Client: The target is acylphosphatase: MKEARSESVGDQPVRVTVFVRGQVQGVGFRWWTRARALELGLAGHARNTDDGRVEVVAQGSRLAVARLVSLLGEQPSTTRRPGHVSGLSTPLEGSLRDDLSGFLER

The starting nanobody, numbered sequentially: QVQLVETGGGLVQAGGSLRLSCAASGRILGIFDTAWFRQAPGTEREFVALITSSGRTQYADSVKGRFVISRDNDKNMAYLQMNSLKSEDTAIYYCGAALSLRGGPTRGPGAYAYWGQGTQVTVSS

This is the structural model for those sequences.
């Protein structure tokens, strides 16, 4: 991590959890989420929850995480997001994980 | 993707007032911090004011007491009320959005993932 009076804050790694509500299970949403996350260089997962939501955990640069969250929540979707998103939970920051690589569907 | 569009710039006499608006696509204001920056020719983009997703505000010292940032989440709008304008306030004004995180709001432009195209404010004597 570097503080050279530049955009170093945007490069700082963060780990964020958000829950996605809507018609998001069984429609290809986790696959789509993984594709977008990998394009952004993010590690983490998208997981179906028992209550019908999708839990999205993303770790990577602050800017990349912000872009994924925006793609999850935008209406209408600019990336042909499958299903229908009715809302997002407030994103929650968590502790960074050293042992992550890739982005999984669960 | 999020789009931000600034409106409300123009020519105004010193001592006058102007209100800038920032329209956001989608419902991002509840999860993003919104900020105004400005840039005069030959300078770097300078922080002006921010409002966090929870509604807290911060201002650059040069504008404190003269400018007021606010937002209307129902309309997906943020505003910058600029009073007692000076020639030194002449600049292109940009609104930006950054994900609201625990480390607190940032005045550095590098944390802002989205920017508008800017609106010109010119203060004449």
């Amino acid at each position: 991590m570097k503080e050279a009076r530049s955009e170093s804050v945007g490069d700082q790694p963060v780990r964020v959890t958000v829950f996605v509500r809507g018609q998001v299970q069984g429609v290809g949403f986790r696959w789509w989420t993984r594709a977008r996350a990998l394009e952004l260089g993010l590690a983490g997962h998208a997981r179906n929850t028992d209550d019908g939501r999708v839990e999205v955990v993303a770790q990577g640069s602050r800017l990349a995480v912000a872009r994924l969250v925006s793609l999850l929540g935008e209406q209408p979707s600019t990336t042909r997001r499958p299903g229908h998103v009715s809302g997002l939970s407030t994103p929650l920051e968590g502790s960074l994980r050293d042992d992550l690589s890739g982005f999984l569907e669960r | 993707q999020v789009q931000l569009v600034e409106t409300g710039g123009g020519l105004v006499q010193a001592g006058g007032s102007l209100r800038l608006s920032c329209a956001a696509s989608g419902r991002i204001l509840g999860i993003f911090d919104t900020a105004w920056f400005r840039q005069a020719p030959g300078t770097e983009r300078e922080f002006v004011a921010l409002i966090t997703s929870s509604g807290r505000t911060q201002y650059a010292d040069s504008v404190k007491g003269r400018f007021v940032i606010s937002r209307d989440n129902d309309k997906n709008m943020a505003y910058l009320q600029m009073n007692s304008l000076k020639s030194e306030d002449t600049a292109i004004y940009y609104c930006g959005a950054a994900l609201s995180l625990r480390g607190g709001p940032t005045r550095g432009p590098g944390a802002y993932a989205y920017w508008g195209q800017g609106t010109q404010v010119t203060v004449s004597s």

Consultant: All structures and binding effects here are computed predictions, not laboratory measurements.

Client: In the first trial, binder Gly110 grazes target Glu7, Gly10 and Leu63. Sort G110Y: stronger binder, weaker binder, or no change?

Consultant: Weaker, as predicted. Tyr110 rests against target Val9, but the binder shifts, and its Ile31 and Ala111 lose their packing. The ring may be too bulky here.

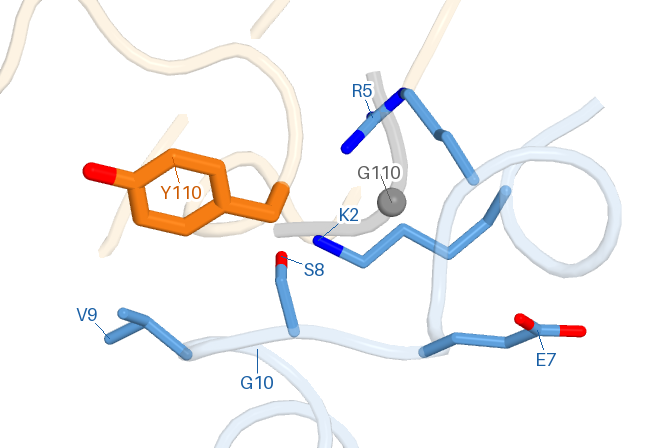
G110Y near target Ser8, Val9 and Gly10, with the old side chain gray, the new orange and target residues blue. In every panel, a dashed line is a polar contact in that particular model; a bond that most other predictions lack is treated as absent in the text.

Client: Binder Leu99 sits against target Ala66, Val69 and Pro91, while Tyr112 skims target Leu63. Do L99M and Y112R improve binding?

Consultant: No, predicted binding is far worse. No reliable pose emerges, so contacts cannot show which mutation is responsible.

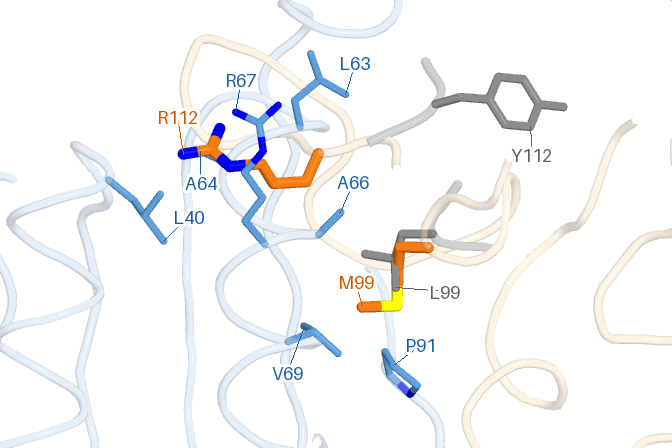
L99M and Y112R laid onto the parent's pose, near target Leu63, Ala66 and Val69.

Client: True or false: L99F, at that same leucine, strengthens binding when paired with F32Y, where Phe32 meets target Ala66 and Ser70.

Consultant: False; modelled binding gets far weaker, without a dependable pose. Either enlarged side chain might crowd the target helix.

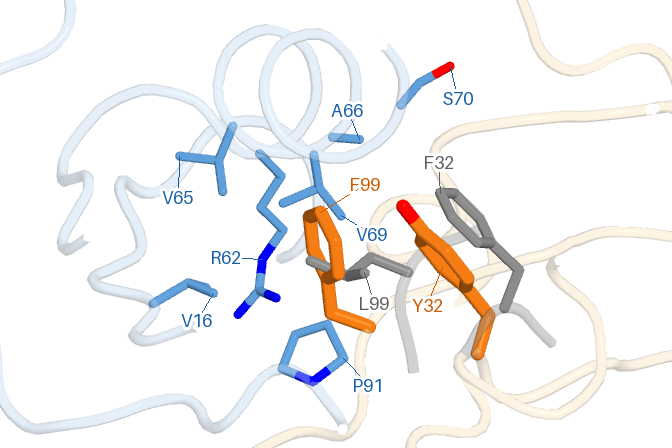
L99F and F32Y near target Ala66, Val69 and Ser70.

Client: Gly103, in the binder's CDR3 loop, hardly reaches target Glu93. Is G103S stronger, weaker or unchanged?

Consultant: Stronger in the prediction, so it becomes the parent. Ser103 hydrogen-bonds to target Glu93 through both backbone and side chain, probably anchoring the loop.

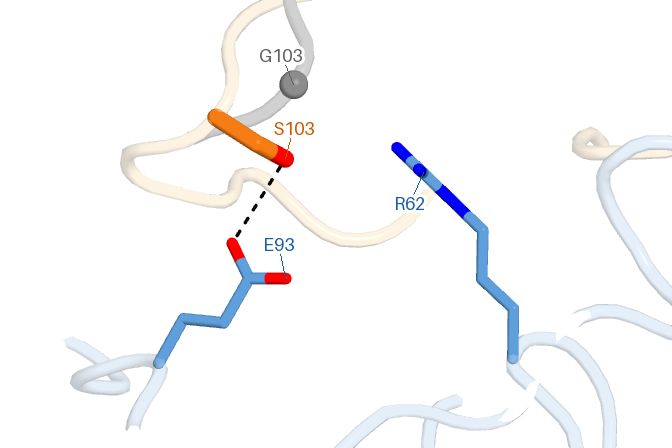
G103S near target Arg62 and Glu93.

Client: Binder Ile31 touches target Pro91, and Gly110 now shares a backbone hydrogen bond with target Gly10. Do I31F and G110D help?

Consultant: Yes, predicted binding goes up, and both carry forward. Phe31 spans target Leu88 and Pro91, while Asp110 trades the backbone bond for contact with target Ser8. Broader nonpolar coverage may help, but neither mutation is isolated.

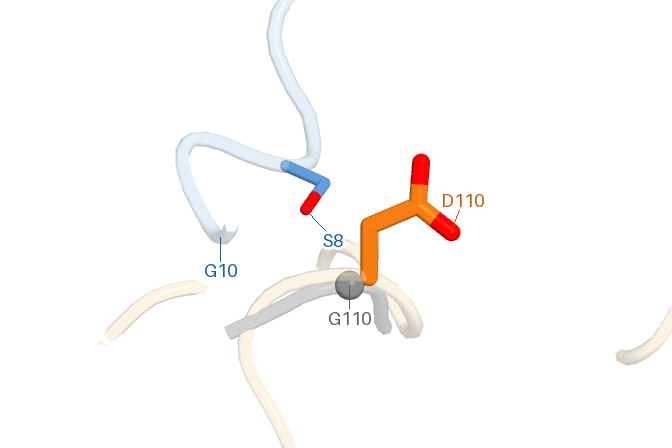
G110D near target Ser8 and Gly10.

Client: Binder Tyr114 lies against target Ser70 and hydrogen-bonds to it. True or false: Y114E strengthens binding.

Consultant: False; computed binding is far weaker. Glu114 holds no steady contact, and binder Phe32 also loses target Ser70. A charged carboxylate seems a poor replacement for the ring's packing surface.

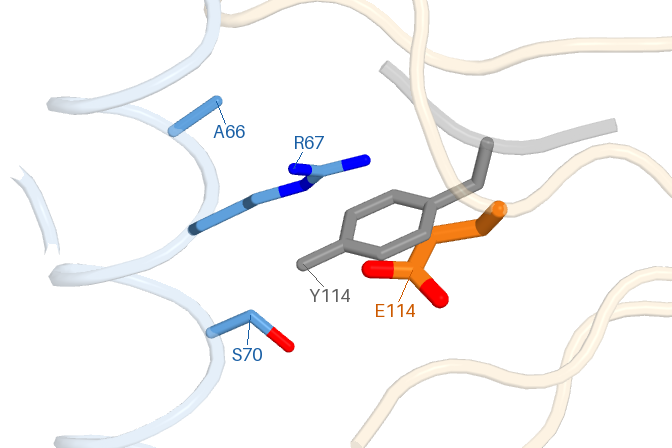
Y114E near target Ala66, Arg67 and Ser70.

Client: Binder Thr34 in CDR1 and Ser53 in CDR2 have no lasting target contact. How would you sort T34V with S53P?

Consultant: As a stronger predicted binder, and the new parent. Neither new residue engages the target, although binder Asp110 gains a hydrogen bond to target Ser8 and other contacts lapse. The contacts leave the gain unexplained; steadier loops are one possibility.

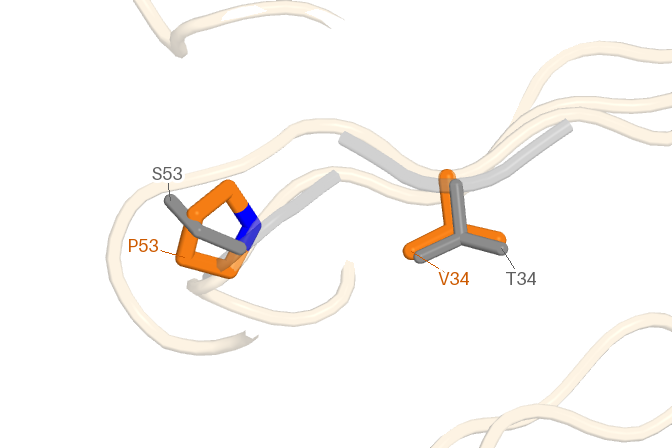
T34V and S53P, with no target residue close enough to draw.

Client: Binder Phe31 covers target Leu88 and Pro91. Does F31M bind better?

Consultant: No, predicted binding stays about the same, and the parent stands. Met31 reaches both residues, suggesting that an aromatic ring is optional.

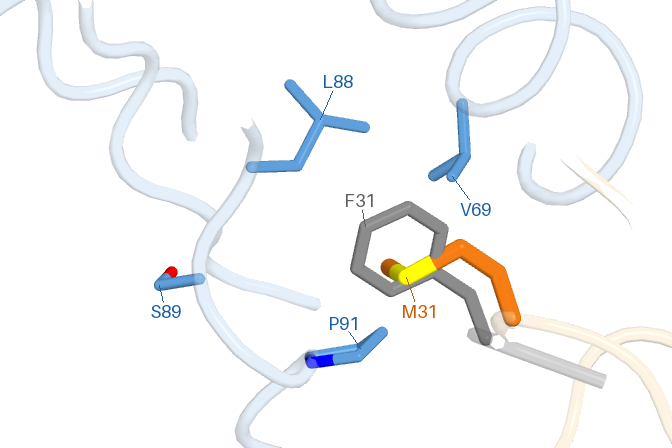
F31M near target Leu88 and Pro91.

Client: Binder Arg102 hydrogen-bonds to the backbone of target Glu93. True or false: R102Y strengthens binding alongside F31N, at that same phenylalanine.

Consultant: False; expected binding gets weaker. Asn31 only brushes the target's Leu88 and Pro91 patch, and Tyr102 scarcely meets target Glu93. Lost nonpolar packing, the lost hydrogen bond, or both could be responsible.

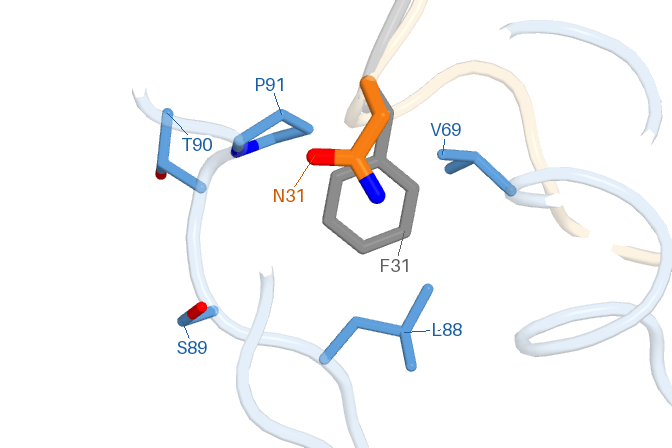
F31N near target Val69, Leu88 and Pro91.

Client: The next trial replaces the binder's rings on target Leu88, Pro91 and Ser70. Sort F31I with Y114L: stronger, weaker or no change?

Consultant: Essentially no predicted change, so the parent stays. Ile31 keeps target Pro91, and Leu114 touches target Ser70 without a hydrogen bond. Packing may matter more than that bond, though new contacts elsewhere could be compensating.

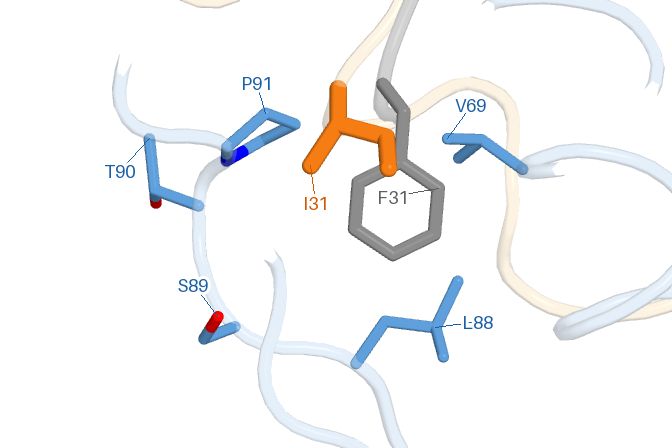
F31I near target Leu88 and Pro91.

Client: Binder Gly30 has no steady partner, and Ser103 hydrogen-bonds to target Glu93. Do G30K and S103R improve binding?

Consultant: Yes, modelled binding rises, and both join the parent. Lys30 makes no stable contact, while Arg103 forms a salt bridge with target Glu93 despite the nearby positive charge of target Arg62. The bridge may contribute, but the gain belongs to the pair.

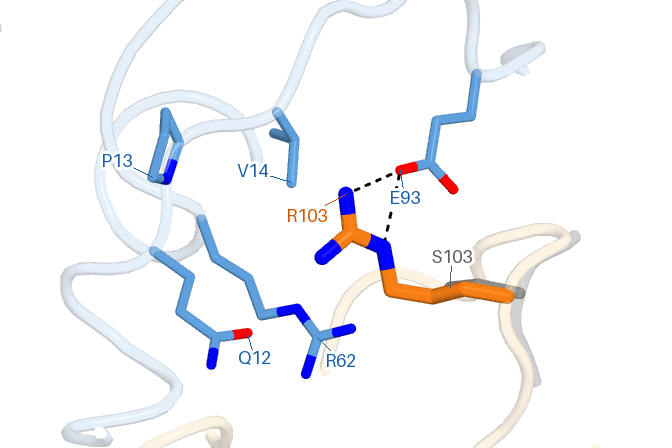
S103R near target Arg62 and Glu93.

Client: Binder Arg103 holds that bridge, and Ala113's backbone hydrogen-bonds to target Arg67. True or false: R103H with A113R strengthens binding.

Consultant: False; predicted binding falls sharply. His103 hydrogen-bonds to target Glu93 but lacks the salt bridge. Arg113 presses against target Leu63, Ala66 and Arg67, where repulsion between the arginines plausibly outweighs the added packing.

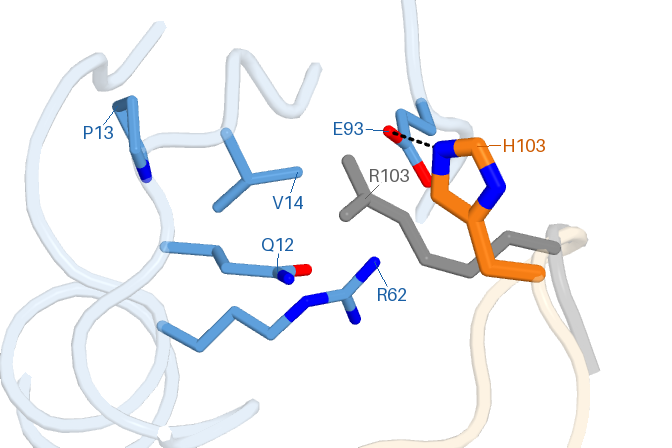
R103H near target Arg62 and Glu93.

Client: Binder Leu99 nestles against target Val65, Ala66 and Val69, and Gly104 grazes target Arg62. Which bin fits L99N with G104L?

Consultant: Far weaker in the prediction, with no trustworthy pose. Polar asparagine probably suits that nonpolar patch poorly, though replacing glycine could also distort the loop.

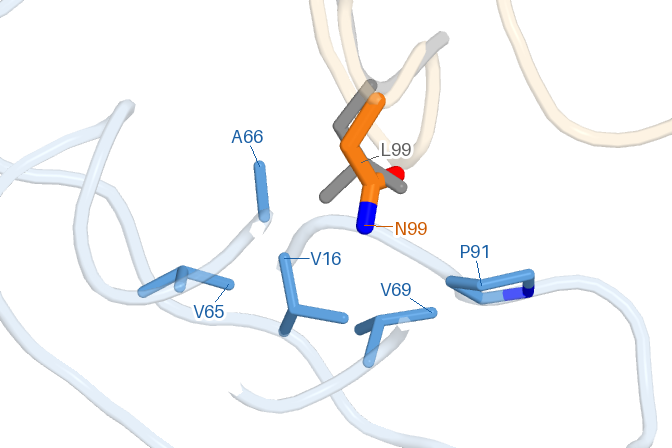
L99N laid onto the parent's pose, near target Val65, Ala66 and Val69.

Client: Binder Leu101 leans on target Arg62, and Tyr114 still bonds to target Ser70. Do L101Y and Y114W help?

Consultant: No, computed binding is worse. Tyr101 reaches target Val14, Arg62 and Glu93, and Trp114 covers target Ala66, Arg67 and Ser70 without the hydrogen bond. Binder Leu99 loses target Val65, so the extra bulk may disturb the fit.

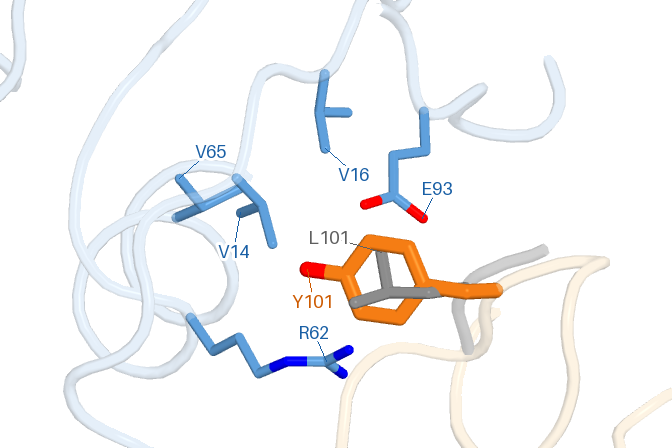
L101Y near target Val14, Arg62 and Glu93.

Client: Binder Arg56 lacks a steady contact, while Arg103 pairs with target Glu93. True or false: R56S with R103S strengthens binding.

Consultant: False; predicted binding is essentially unchanged, and the parent is kept. Ser103 regains its hydrogen bonds to target Glu93, suggesting that the salt bridge is replaceable.

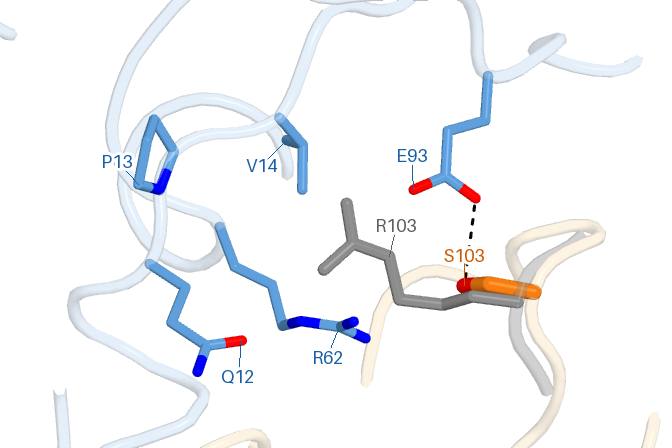
R103S near target Arg62 and Glu93.

Client: Binder Phe32 now only skims target Ala66 and Ser70, and Asp110 brushes target Ser8, Val9, Gly10 and Leu63. Is F32V with D110N stronger, weaker or unchanged?

Consultant: Far weaker, as modelled, with no convincing pose. Such light contacts do not explain the loss; either original residue might support loop shape.

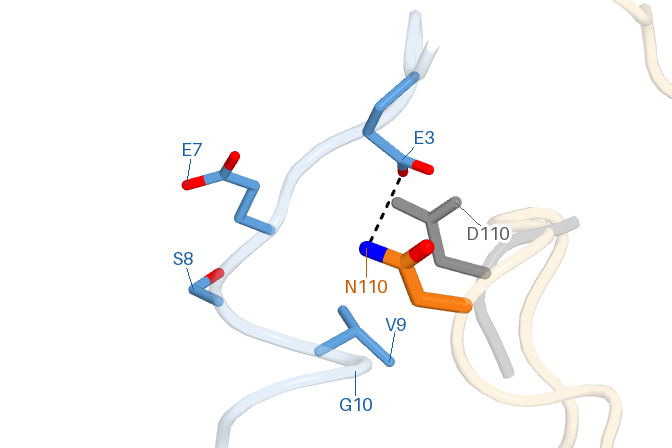
D110N near target Ser8, Val9 and Gly10.

Client: Which design comes out best overall?

Consultant: The one carrying G30K, I31F, T34V, S53P, G103R and G110D: QVQLVETGGGLVQAGGSLRLSCAASGRILKFFDVAWFRQAPGTEREFVALITPSGRTQYADSVKGRFVISRDNDKNMAYLQMNSLKSEDTAIYYCGAALSLRRGPTRGPDAYAYWGQGTQVTVSS

It has a confidently modelled interface and is predicted to bind far better than the start.

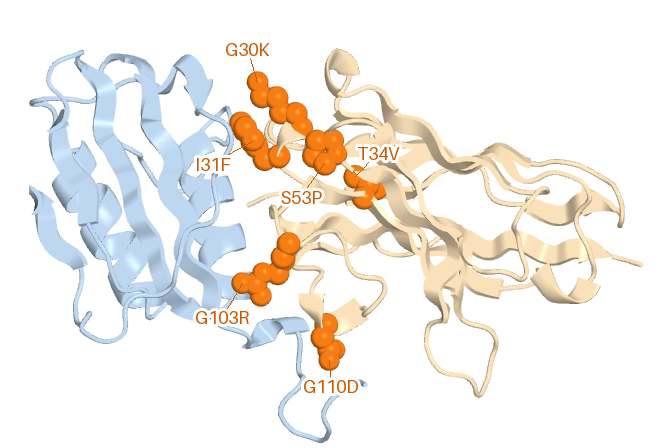
The final complex, with the target pale blue, the binder pale orange and side chains differing from the start as orange spheres.

Client: What does this target want from a binder?

Consultant: The predictions favor closely fitted nonpolar packing. That means binder Leu99 against target Val65, Ala66 and Val69, binder Leu101 against target Arg62, and a hydrophobic residue such as phenylalanine or methionine at binder position 31, over target Leu88 and Pro91. Binder position 114 should cover target Ser70 with tyrosine, or perhaps leucine, and position 103 should offer serine or arginine to target Glu93.

They also favor keeping binder Lys30, Phe32, Val34, Pro53 and Asp110, though that evidence comes from paired mutations. They argue against tyrosine at binder position 110 and glutamate at 114. Less certainly, again because mutations come in pairs, they disfavor replacing Leu99, asparagine at 31, larger side chains at 101 and 114, and arginine at 113 beside target Arg67.